The target is a glycosyl hydrolase of family 31 from Bacillota, possibly a single domain of the enzyme. The site lies mostly on its beta strands, with neighboring loops at the margins, and the binder is a nanobody (VHH).

Target sequence: MELREALRDYTRELMKEAHEKGAPVMRPLFYEFKNDDKVWDIKDEYLYGPDLLVAPNLYEGAVSREVYLPEGSKWTDARTGSVFEGGQTILVEAPLSSIPVFLRDGRQAYLIGKI

Starting nanobody: DVQLVESGGGLVQPGGSLRLSCAASGRTFSIGIMGWFRQAPGKAREFVVAISTGGRTYDAVSLEGRFTISRDNAKNTVYLQINSLRPEDTAVYYCASSQYYVLDRYPSEDNWDYWGQGTLVTVSS

Predicted complex (target, then binder):
């Protein structure tokens, strides 16, 4: 609920782009990061538009997960504001009801602390 | 809003063993991954080992498996078993916690949010 509210404006922009240009709202990582060989087989992370990487918990009760951050960008955890270089895997603690969301290159920075 | 308190340090002979403890208190959501760093006299603080809330462990390659971490989430406590102690293991051992652990790079102390006061381990004959 709170996540949907915080993303409303961004989601509207994505829906408009999908209508006008056919760009998918949800994308596999290779859609934006085709030159990063590691992203082609990743099935448990996706992009929400071009700017948000989403890594949902893999099973009920999970409290952490590993997240690969694509090469070529910097990534900001929208929950905490922590910044990481791309091209690496990090373990992220994700307590119940918390979904790791990373912002590409500081984009959509107004979301920091809101999700 | 997390406090970490180490215990179990002391004087030990080469080849001996020692078990350190770190009790965490405060907001449970903030405790996250727990681990150990150490700082020998005149040296930079270096990573030893970490354990996630889910029990996955991460070891420094140079320590040759002599350091074993375990975790009791009900007590918010981690334990460090140090075996086959050598004089070069003499250091202050620090407990730390973080929401993140970088797997592809040597761990940096800059990525850890909360730190204990340290407990001294001295290995001498």
């Amino acid at each position: 609920m709170e996540l949907r509210e915080a993303l409303r404006d961004y989601t509207r922009e994505l829906m408009k782009e999908a209508h006008e240009k056919g760009a998918p709202v949800m994308r596999p990582l290779f859609y934006e990061f085709k030159n990063d060989d590691k992203v082609w087989d990743i099935k448990d992370e996706y992009l929400y538009g071009p700017d948000l990487l989403v890594a949902p918990n893999l099973y009920e009760g999970a409290v952490s997960r590993e997240v690969y951050l694509p090469e070529g960008s910097k990534w900001t955890d929208a929950r905490t504001g922590s910044v990481f270089e791309g091209g690496q895997t990090i373990l992220v603690e994700a307590p119940l009801s918390s979904i790791p969301v990373f912002l590409r290159d500081g984009r959509q920075a107004y979301l920091i602390g809101k999700i | 809003d997390v406090q970490l308190v180490e215990s179990g340090g002391g004087l030990v002979q080469p080849g001996g063993s020692l078990r350190l403890s770190c009790a965490a208190s405060g907001r449970t959501f903030s405790i996250g991954i727990m681990g150990w760093f150490r700082q020998a006299p005149g040296k930079a603080r270096e990573f030893v080992v970490a354990i996630s809330t889910g029990g996955r462990t991460y070891d420094a390659v140079s320590l040759e498996g002599r350091f074993t971490i375990s975790r009791d989430n009900a007590k918010n406590t981690v334990y460090l078993q140090i075996n086959s102690l050598r004089p070069e293991d003499t250091a202050v051992y620090y407990c730390a916690s973080s929401q993140y652990y970088v797997l592809d790079r040597y761990p940096s102390e800059d990525n850890w949010d909360y730190w204990g006061q340290g407990t001294l381990v001295t290995v001498s004959s």

Residues are numbered sequentially along each chain, not by an antibody scheme. All structures and binding outcomes here are computed, and none is measured in an experiment.

At the start, the nanobody's CDR3 loop runs alongside a target strand: Q99, Y101 and L103 form backbone-to-backbone hydrogen bonds with target E93, L91 and T89, respectively. CDR1 and CDR2 add contacts nearby. Each trial alters the template, meaning the best design so far, and is compared with it.

## Trial 1: Position 99

Binder Q99 pairs its backbone with that of target E93. What happens when Q99F puts an aromatic ring there?

Prediction: The change is predicted to destabilize the complex greatly, and Q99 stays. The variant has no reliable placement on the target. Phenylalanine has the same backbone groups as glutamine, so its rigid, nonpolar side chain is the likely problem.

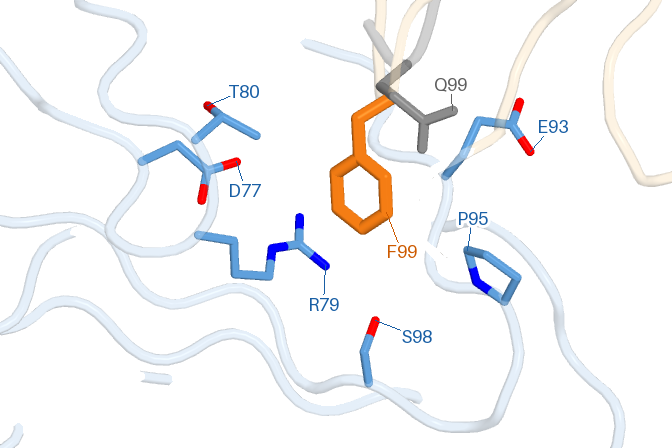
Q99F is shown with the old side chain in gray, the new one in orange, and target residues, including R79, T80 and E93, in blue. The close-ups each come from a single predicted structure, whose polar contacts are dashed; the description keeps to bonds found in a majority of the models.

## Trial 2: Positions 53, 98 and 104

Binder T53 lies against target V63 and hydrogen-bonds to target E93, which binder S98 only grazes. Binder D104 contacts target Q88 and T89, bonding to the latter's backbone. How do T53D, S98G and D104N fare together?

Prediction: Predicted affinity falls steeply, and the template stands. No dependable binding mode emerges. An aspartate might repel target E93, and glycine might loosen CDR3, but the three effects cannot be separated.

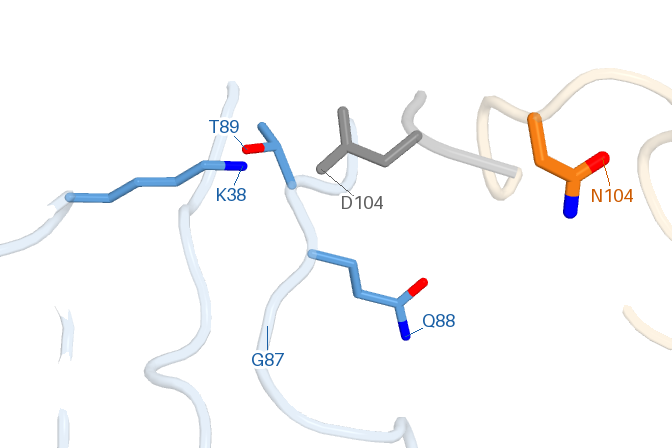
D104N is overlaid on the template's pose near target K38, Q88 and T89.

## Trial 3: Position 103

Binder L103 touches target E66, T89, I90 and L91, and pairs with the T89 backbone. What comes of shifting its side-chain branch with L103I?

Prediction: The change is predicted to strengthen binding, and I103 enters the template. It keeps the backbone bond and, in this model, rests against only target E66 and T89. Fewer contacts do not explain a gain, but isoleucine branches close to the backbone and may favor the extended shape needed for strand pairing.

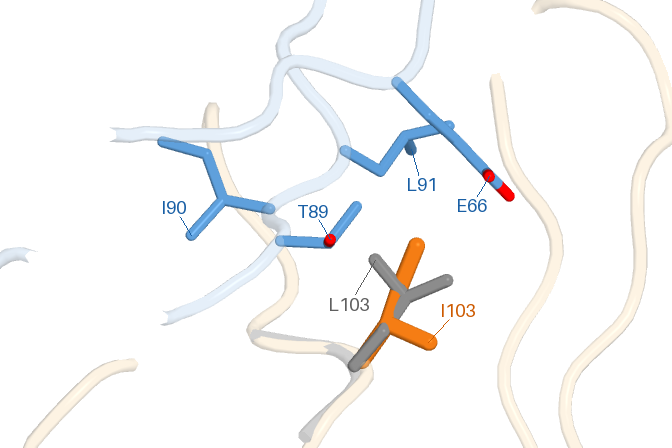
L103I is drawn beside target E66, T89, I90 and L91.

## Trial 4: Position 99 again

With I103 in place, binder Q99 still bonds to the backbone of target E93. How does Q99F do in this setting?

Prediction: It again comes out far behind in the prediction and is dropped. The bound arrangement is uncertain once more, suggesting that phenylalanine's difficulty does not depend on which of the two residues occupies position 103.

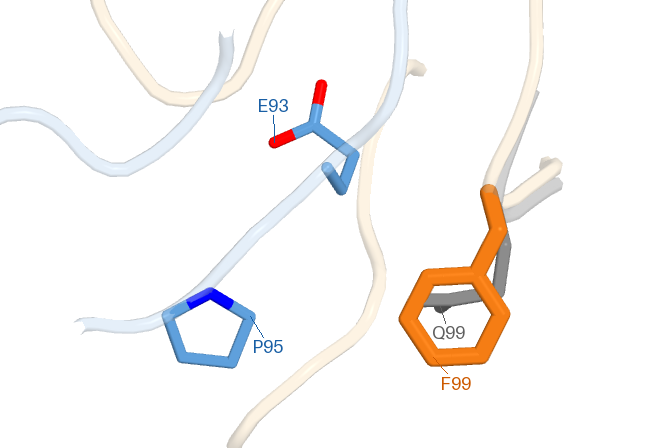
Q99F appears next to target E93 and P95.

## Trial 5: Position 101

Binder Y101 rests on target L91 and pairs with its backbone. What does the smaller, branched side chain of Y101I do?

Prediction: Y101I is predicted to weaken binding, so the template keeps tyrosine. I101 preserves both contacts, and binder R105 gains contacts with target G87 and Q88. However, the binder loses hydrogen bonds from I33 to target E93 and from Y58 to target E66, and T53 leaves target V63. The nanobody may settle differently, though no single loss clearly explains the result.

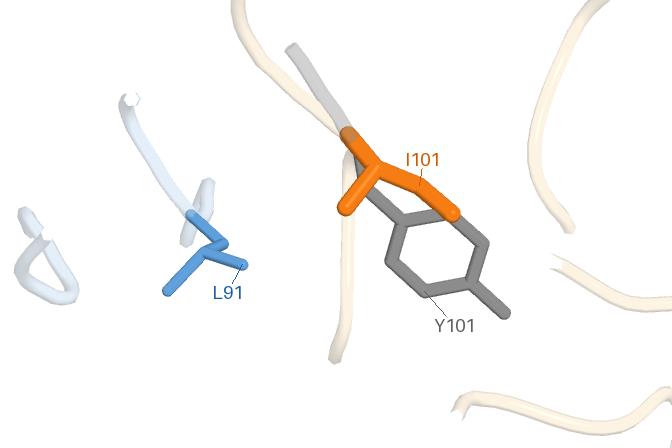
Y101I is shown against target L91.

## Trial 6: Position 58

In CDR2, Y58 leans on target L91 and hydrogen-bonds to target E66. What follows when Y58F removes its hydroxyl?

Prediction: Predicted affinity rises, and F58 is carried forward. The ring still meets target L91, while the E66 bond disappears, as does the backbone bond from binder I33 to target E93. The ring seems to be the useful part, although these contacts leave the gain unexplained.

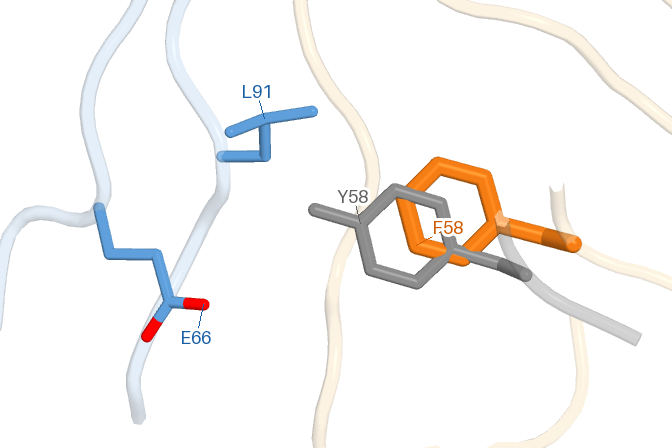
Y58F is drawn with target E66 and L91.

## Trial 7: Positions 32, 33 and 58

In CDR1, G32 brushes target E93 and I33 sits against it, while binder F58 contacts target L91. What is the joint effect of G32K, I33W and F58I?

Prediction: The set is predicted to be very harmful and is discarded. There is no trustworthy complex to inspect. Tryptophan's bulk or the loss of the ring at 58 could contribute, but neither is tested alone here.

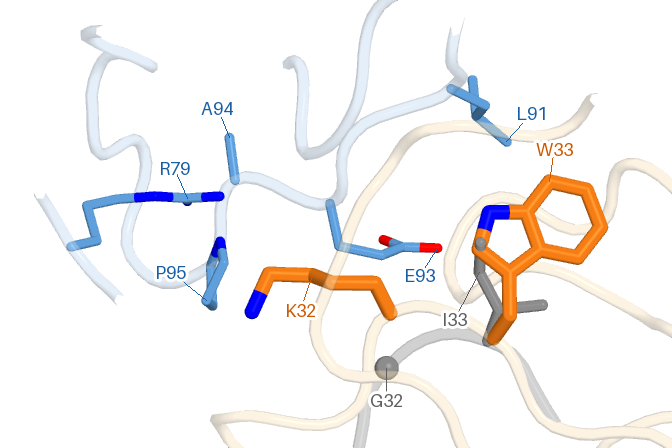
I33W and G32K are laid onto the template's pose near target L91, E93 and P95.

## Trial 8: Position 53

Binder T53 now hydrogen-bonds to target E93 through both backbone and side chain. How does T53Y, with its hydroxyl at the end of a large ring, compare?

Prediction: On its own, T53Y is predicted to weaken binding severely, and it is not adopted. Its contacts cannot be assigned with confidence. Losing the bond from threonine's short side chain may be costly in this template.

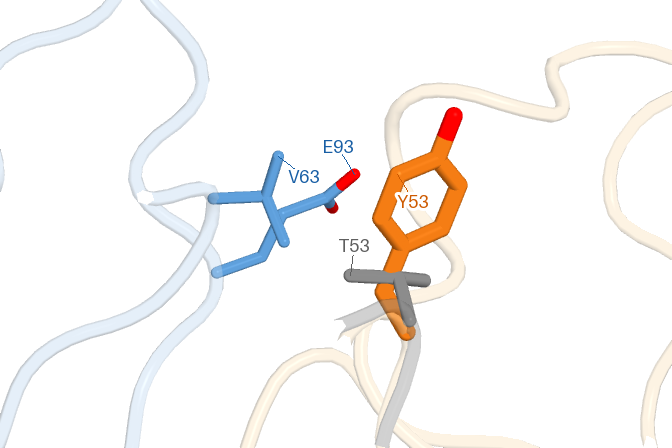
T53Y is shown near target V63 and E93.

## Trial 9: Position 104

Binder D104 touches target Q88 and T89 and bonds to the T89 backbone. What if D104E extends the same charge by one carbon?

Prediction: The variant comes out behind in the prediction, so D104 remains. Glutamate keeps the bond to the backbone and adds another to target T89, but no longer rests on Q88. The shorter acid may fit better despite making fewer hydrogen bonds.

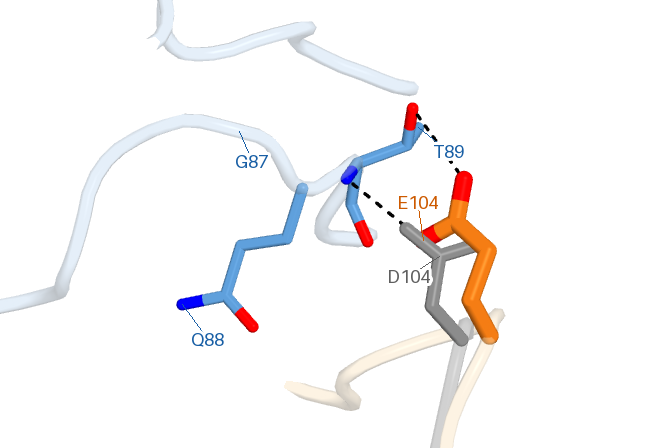
D104E appears beside target G87, Q88 and T89.

## Trial 10: A charge at position 99

Binder Q99 holds target E93 through the backbone. What does Q99R do by bringing a positive charge near that acid?

Prediction: Predicted affinity falls, though less than with phenylalanine, and Q99 is retained. Arginine keeps the backbone bond and lies against target T80 and E93 without forming a salt bridge. Further along, binder D104 loses its hold on target Q88 and the T89 backbone. Accommodating arginine may disturb the other end of the paired segment.

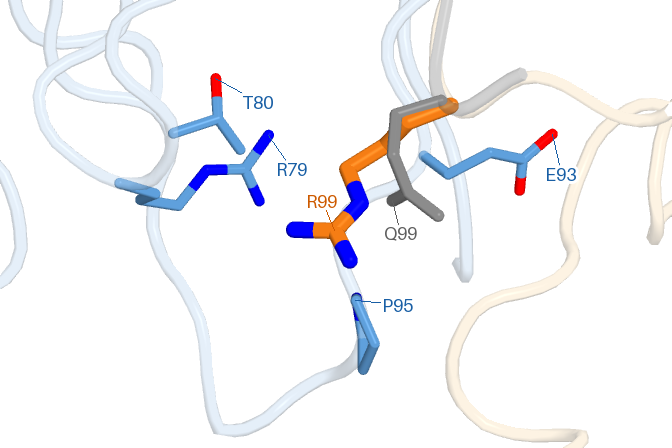
Q99R is drawn among target R79, T80, E93 and P95.

## Trial 11: Leucine at position 58

The ring of binder F58 sits on target L91. How does F58L, still hydrophobic but not aromatic, perform?

Prediction: F58L is predicted to destabilize the complex markedly, and phenylalanine stays. No convincing bound structure results. Leucine probably lacks the reach or flat surface that phenylalanine and tyrosine offer target L91.

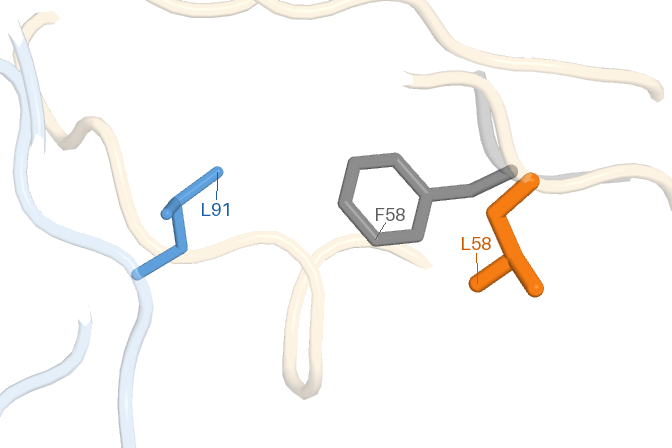
F58L is superimposed on the template's pose beside target L91.

## Trial 12: A charge at position 101

In the current template, binder Y101 engages target L91 through backbone pairing. What is the effect of Y101K?

Prediction: Predicted affinity drops sharply, leaving the template unchanged. The nanobody's position becomes uncertain. A flexible, charged lysine is plausibly a poor neighbor for the nonpolar target L91.

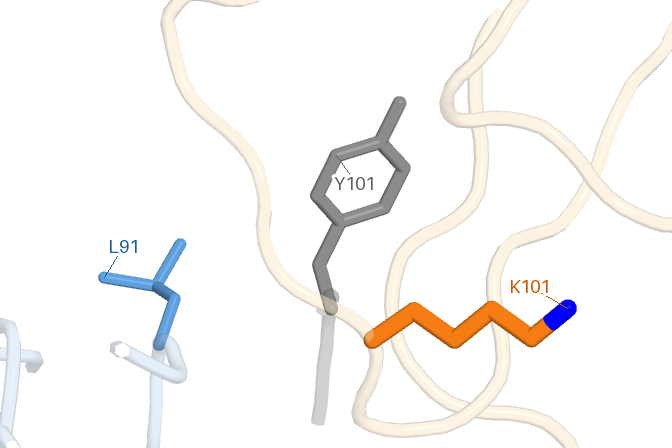
Y101K is shown with target L91.

## Trial 13: Position 32

Binder G32 has no side chain and scarcely reaches target E93. What happens when G32L adds a hydrophobic one?

Prediction: G32L comes out far behind in the prediction and is set aside. Without a reliable structure, the cause is unclear. A purely nonpolar group may be ill suited to the surroundings of the acidic target E93.

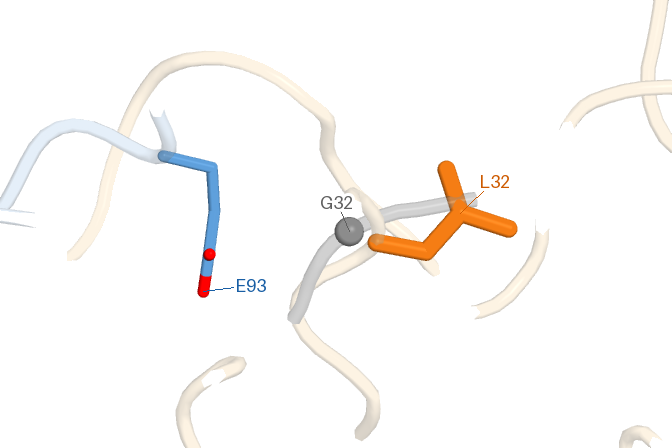
G32L is placed on the template's pose near target E93.

## Trial 14: Positions 100, 103 and 104

Binder Y100 hydrogen-bonds to target D77 and T80 and nestles against D77, S82, F84 and V92. Binder I103 now touches target E66, T89 and L91, and binder D104 meets target Q88 and T89. Where do Y100F, I103N and D104N lead?

Prediction: Together they are predicted to weaken binding greatly, and none is kept. The complex is too uncertain to interpret. A bonding hydroxyl, a hydrophobic side chain and a negative charge vanish at once, and any of them could matter.

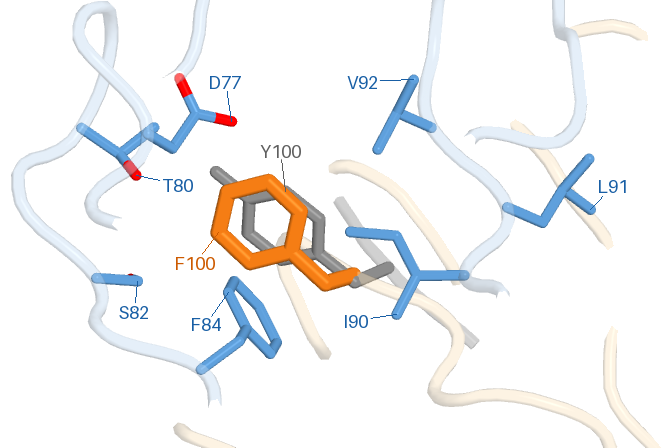
Y100F is drawn with target D77, T80, S82, F84 and V92.

## Trial 15: Positions 54, 103 and 104

Binder G54 just skims target V63, while binder I103 and D104 both contact target T89 and bond to its backbone. What do G54Y, I103R and D104I produce?

Prediction: This combination is predicted to be highly damaging to binding, so the template holds. No clear binding mode is found. Putting a charge at nonpolar position 103 and removing one at 104 may mismatch the target surface, though the added bulk at 54 could also be responsible.

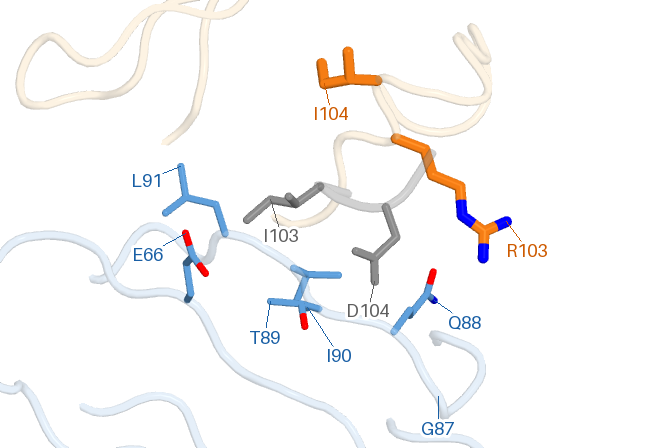
I103R and D104I are overlaid on the template's pose by target E66, Q88, T89 and L91.

## Trial 16: Positions 52, 58 and 105

Binder S52 lightly touches target L91 and E93, binder F58 rests on that same leucine, and binder R105 grazes target Q88. How does the design respond to S52V, F58Y and R105M?

Prediction: Predicted affinity falls a long way, and all three are dropped. The variant cannot be placed reliably. F58Y undoes an earlier gain, but earlier templates formed a modelled interface with tyrosine there, so the other changes probably contribute.

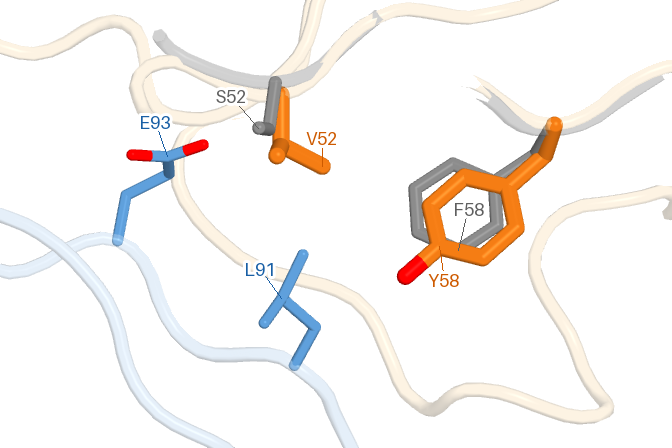
S52V and F58Y are laid onto the template's pose next to target L91 and E93.

## Trial 17: Position 100

The hydroxyl of binder Y100 bonds to target D77 and T80, and the residue also lies against target S82, F84 and V92. What results from Y100T, which offers a hydroxyl on a much shorter side chain?

Prediction: The change is predicted to destabilize the complex severely, and Y100 stays. No dependable contacts can be read. Threonine is probably too short to reach the polar partners or fill the space the ring occupies.

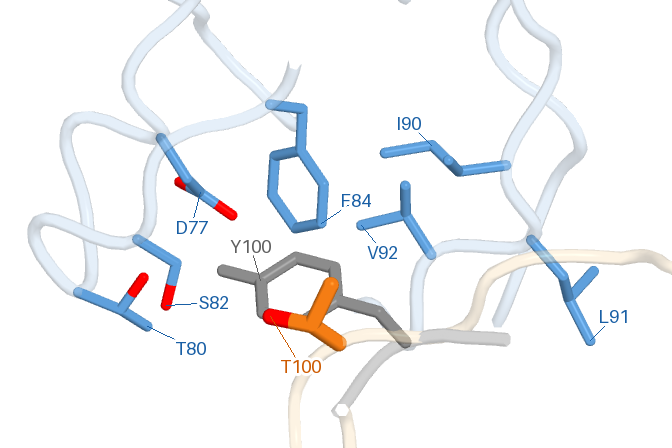
Y100T is superimposed on the template's pose among target D77, T80, F84 and V92.

## Trial 18: Position 29

In CDR1, F29 lies against target P95 and L96. What does the larger ring of F29W bring?

Prediction: F29W is predicted to be harmless but no real help, and the template keeps F29. Tryptophan makes no consistent contact with the target, which suggests that packing from this position contributes little.

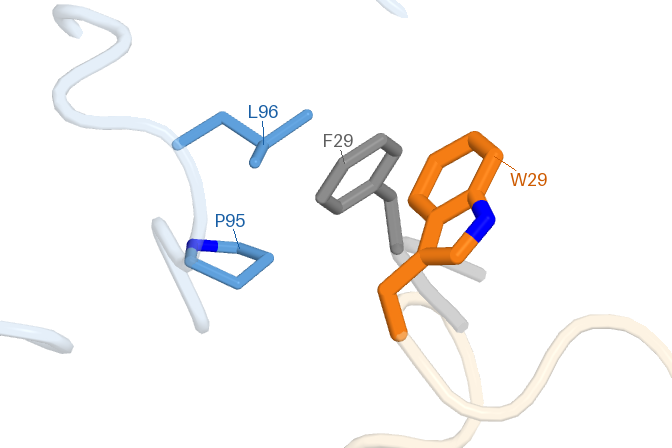
F29W is shown near target P95 and L96.

## Trial 19: Positions 32, 53 and 101

Binder G32 grazes target E93, binder T53 bonds to it twice, and binder Y101 pairs with the backbone of target L91. What happens with G32R, T53Y and Y101I together?

Prediction: The trio is predicted to strengthen binding and becomes the template. R32 only brushes target E93, Y53 keeps just its backbone bond to that residue, and I101 both pairs with and presses on target L91. Elsewhere, binder I31 gains contact with target P95, binder V102 meets target Q88, and binder R105 bonds to the backbone of target G87.

T53Y and Y101I were each unfavorable alone, the latter in an earlier template. Arginine may suit the acidic surroundings, but it forms no salt bridge and is never tested alone. The scattered new contacts suggest a joint adjustment of the loops, so the credit belongs to the combination.

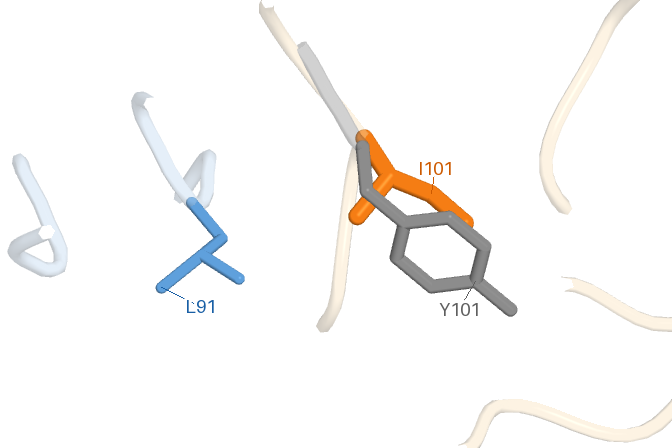
Y101I is drawn beside target L91.

## What this target wants

The best design overall comes from trial 19 and carries G32R, T53Y, Y58F, Y101I and L103I. It comes out far ahead of the start in the prediction, with a confidently modelled interface.

Final nanobody: DVQLVESGGGLVQPGGSLRLSCAASGRTFSIRIMGWFRQAPGKAREFVVAISYGGRTFDAVSLEGRFTISRDNAKNTVYLQINSLRPEDTAVYYCASSQYIVIDRYPSEDNWDYWGQGTLVTVSS

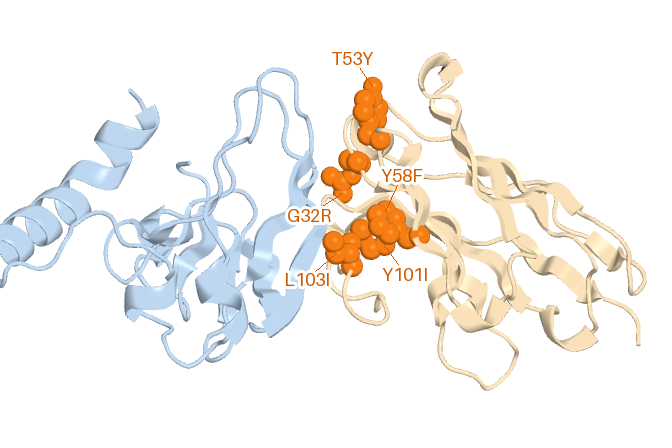
The final complex is shown with the target in pale blue, the binder in pale orange, and side chains that differ from the start as orange spheres.

The predictions favor an extended CDR3 whose positions 99, 101 and 103 pair with the backbone of target E93, L91 and T89. Side chains still matter along this stretch: glutamine is preferred at 99 and isoleucine at 103, while 101 takes tyrosine or, alongside R32 and Y53, isoleucine. Binder Y100 appears to be an anchor, with its ring against target F84 and V92 and its hydroxyl bonded to target D77 and T80. At 104 the short aspartate is favored, bonding to target T89 and, in the final model, forming a salt bridge with target K38.

In CDR2, the predictions favor phenylalanine at 58 against target L91. Binder R56 forms a salt bridge with target E66, though no trial tests it. CDR1 adds packing from I31 and I33 around target V63, P95 and E93, while position 29 seems to matter little.

The predictions argue against phenylalanine or arginine at 99, threonine at 100, lysine at 101, glutamate at 104, and leucine at 32 or 58. They also favor keeping R32, Y53 and I101 as a set, since a change that is unfavorable alone can be part of a better combination.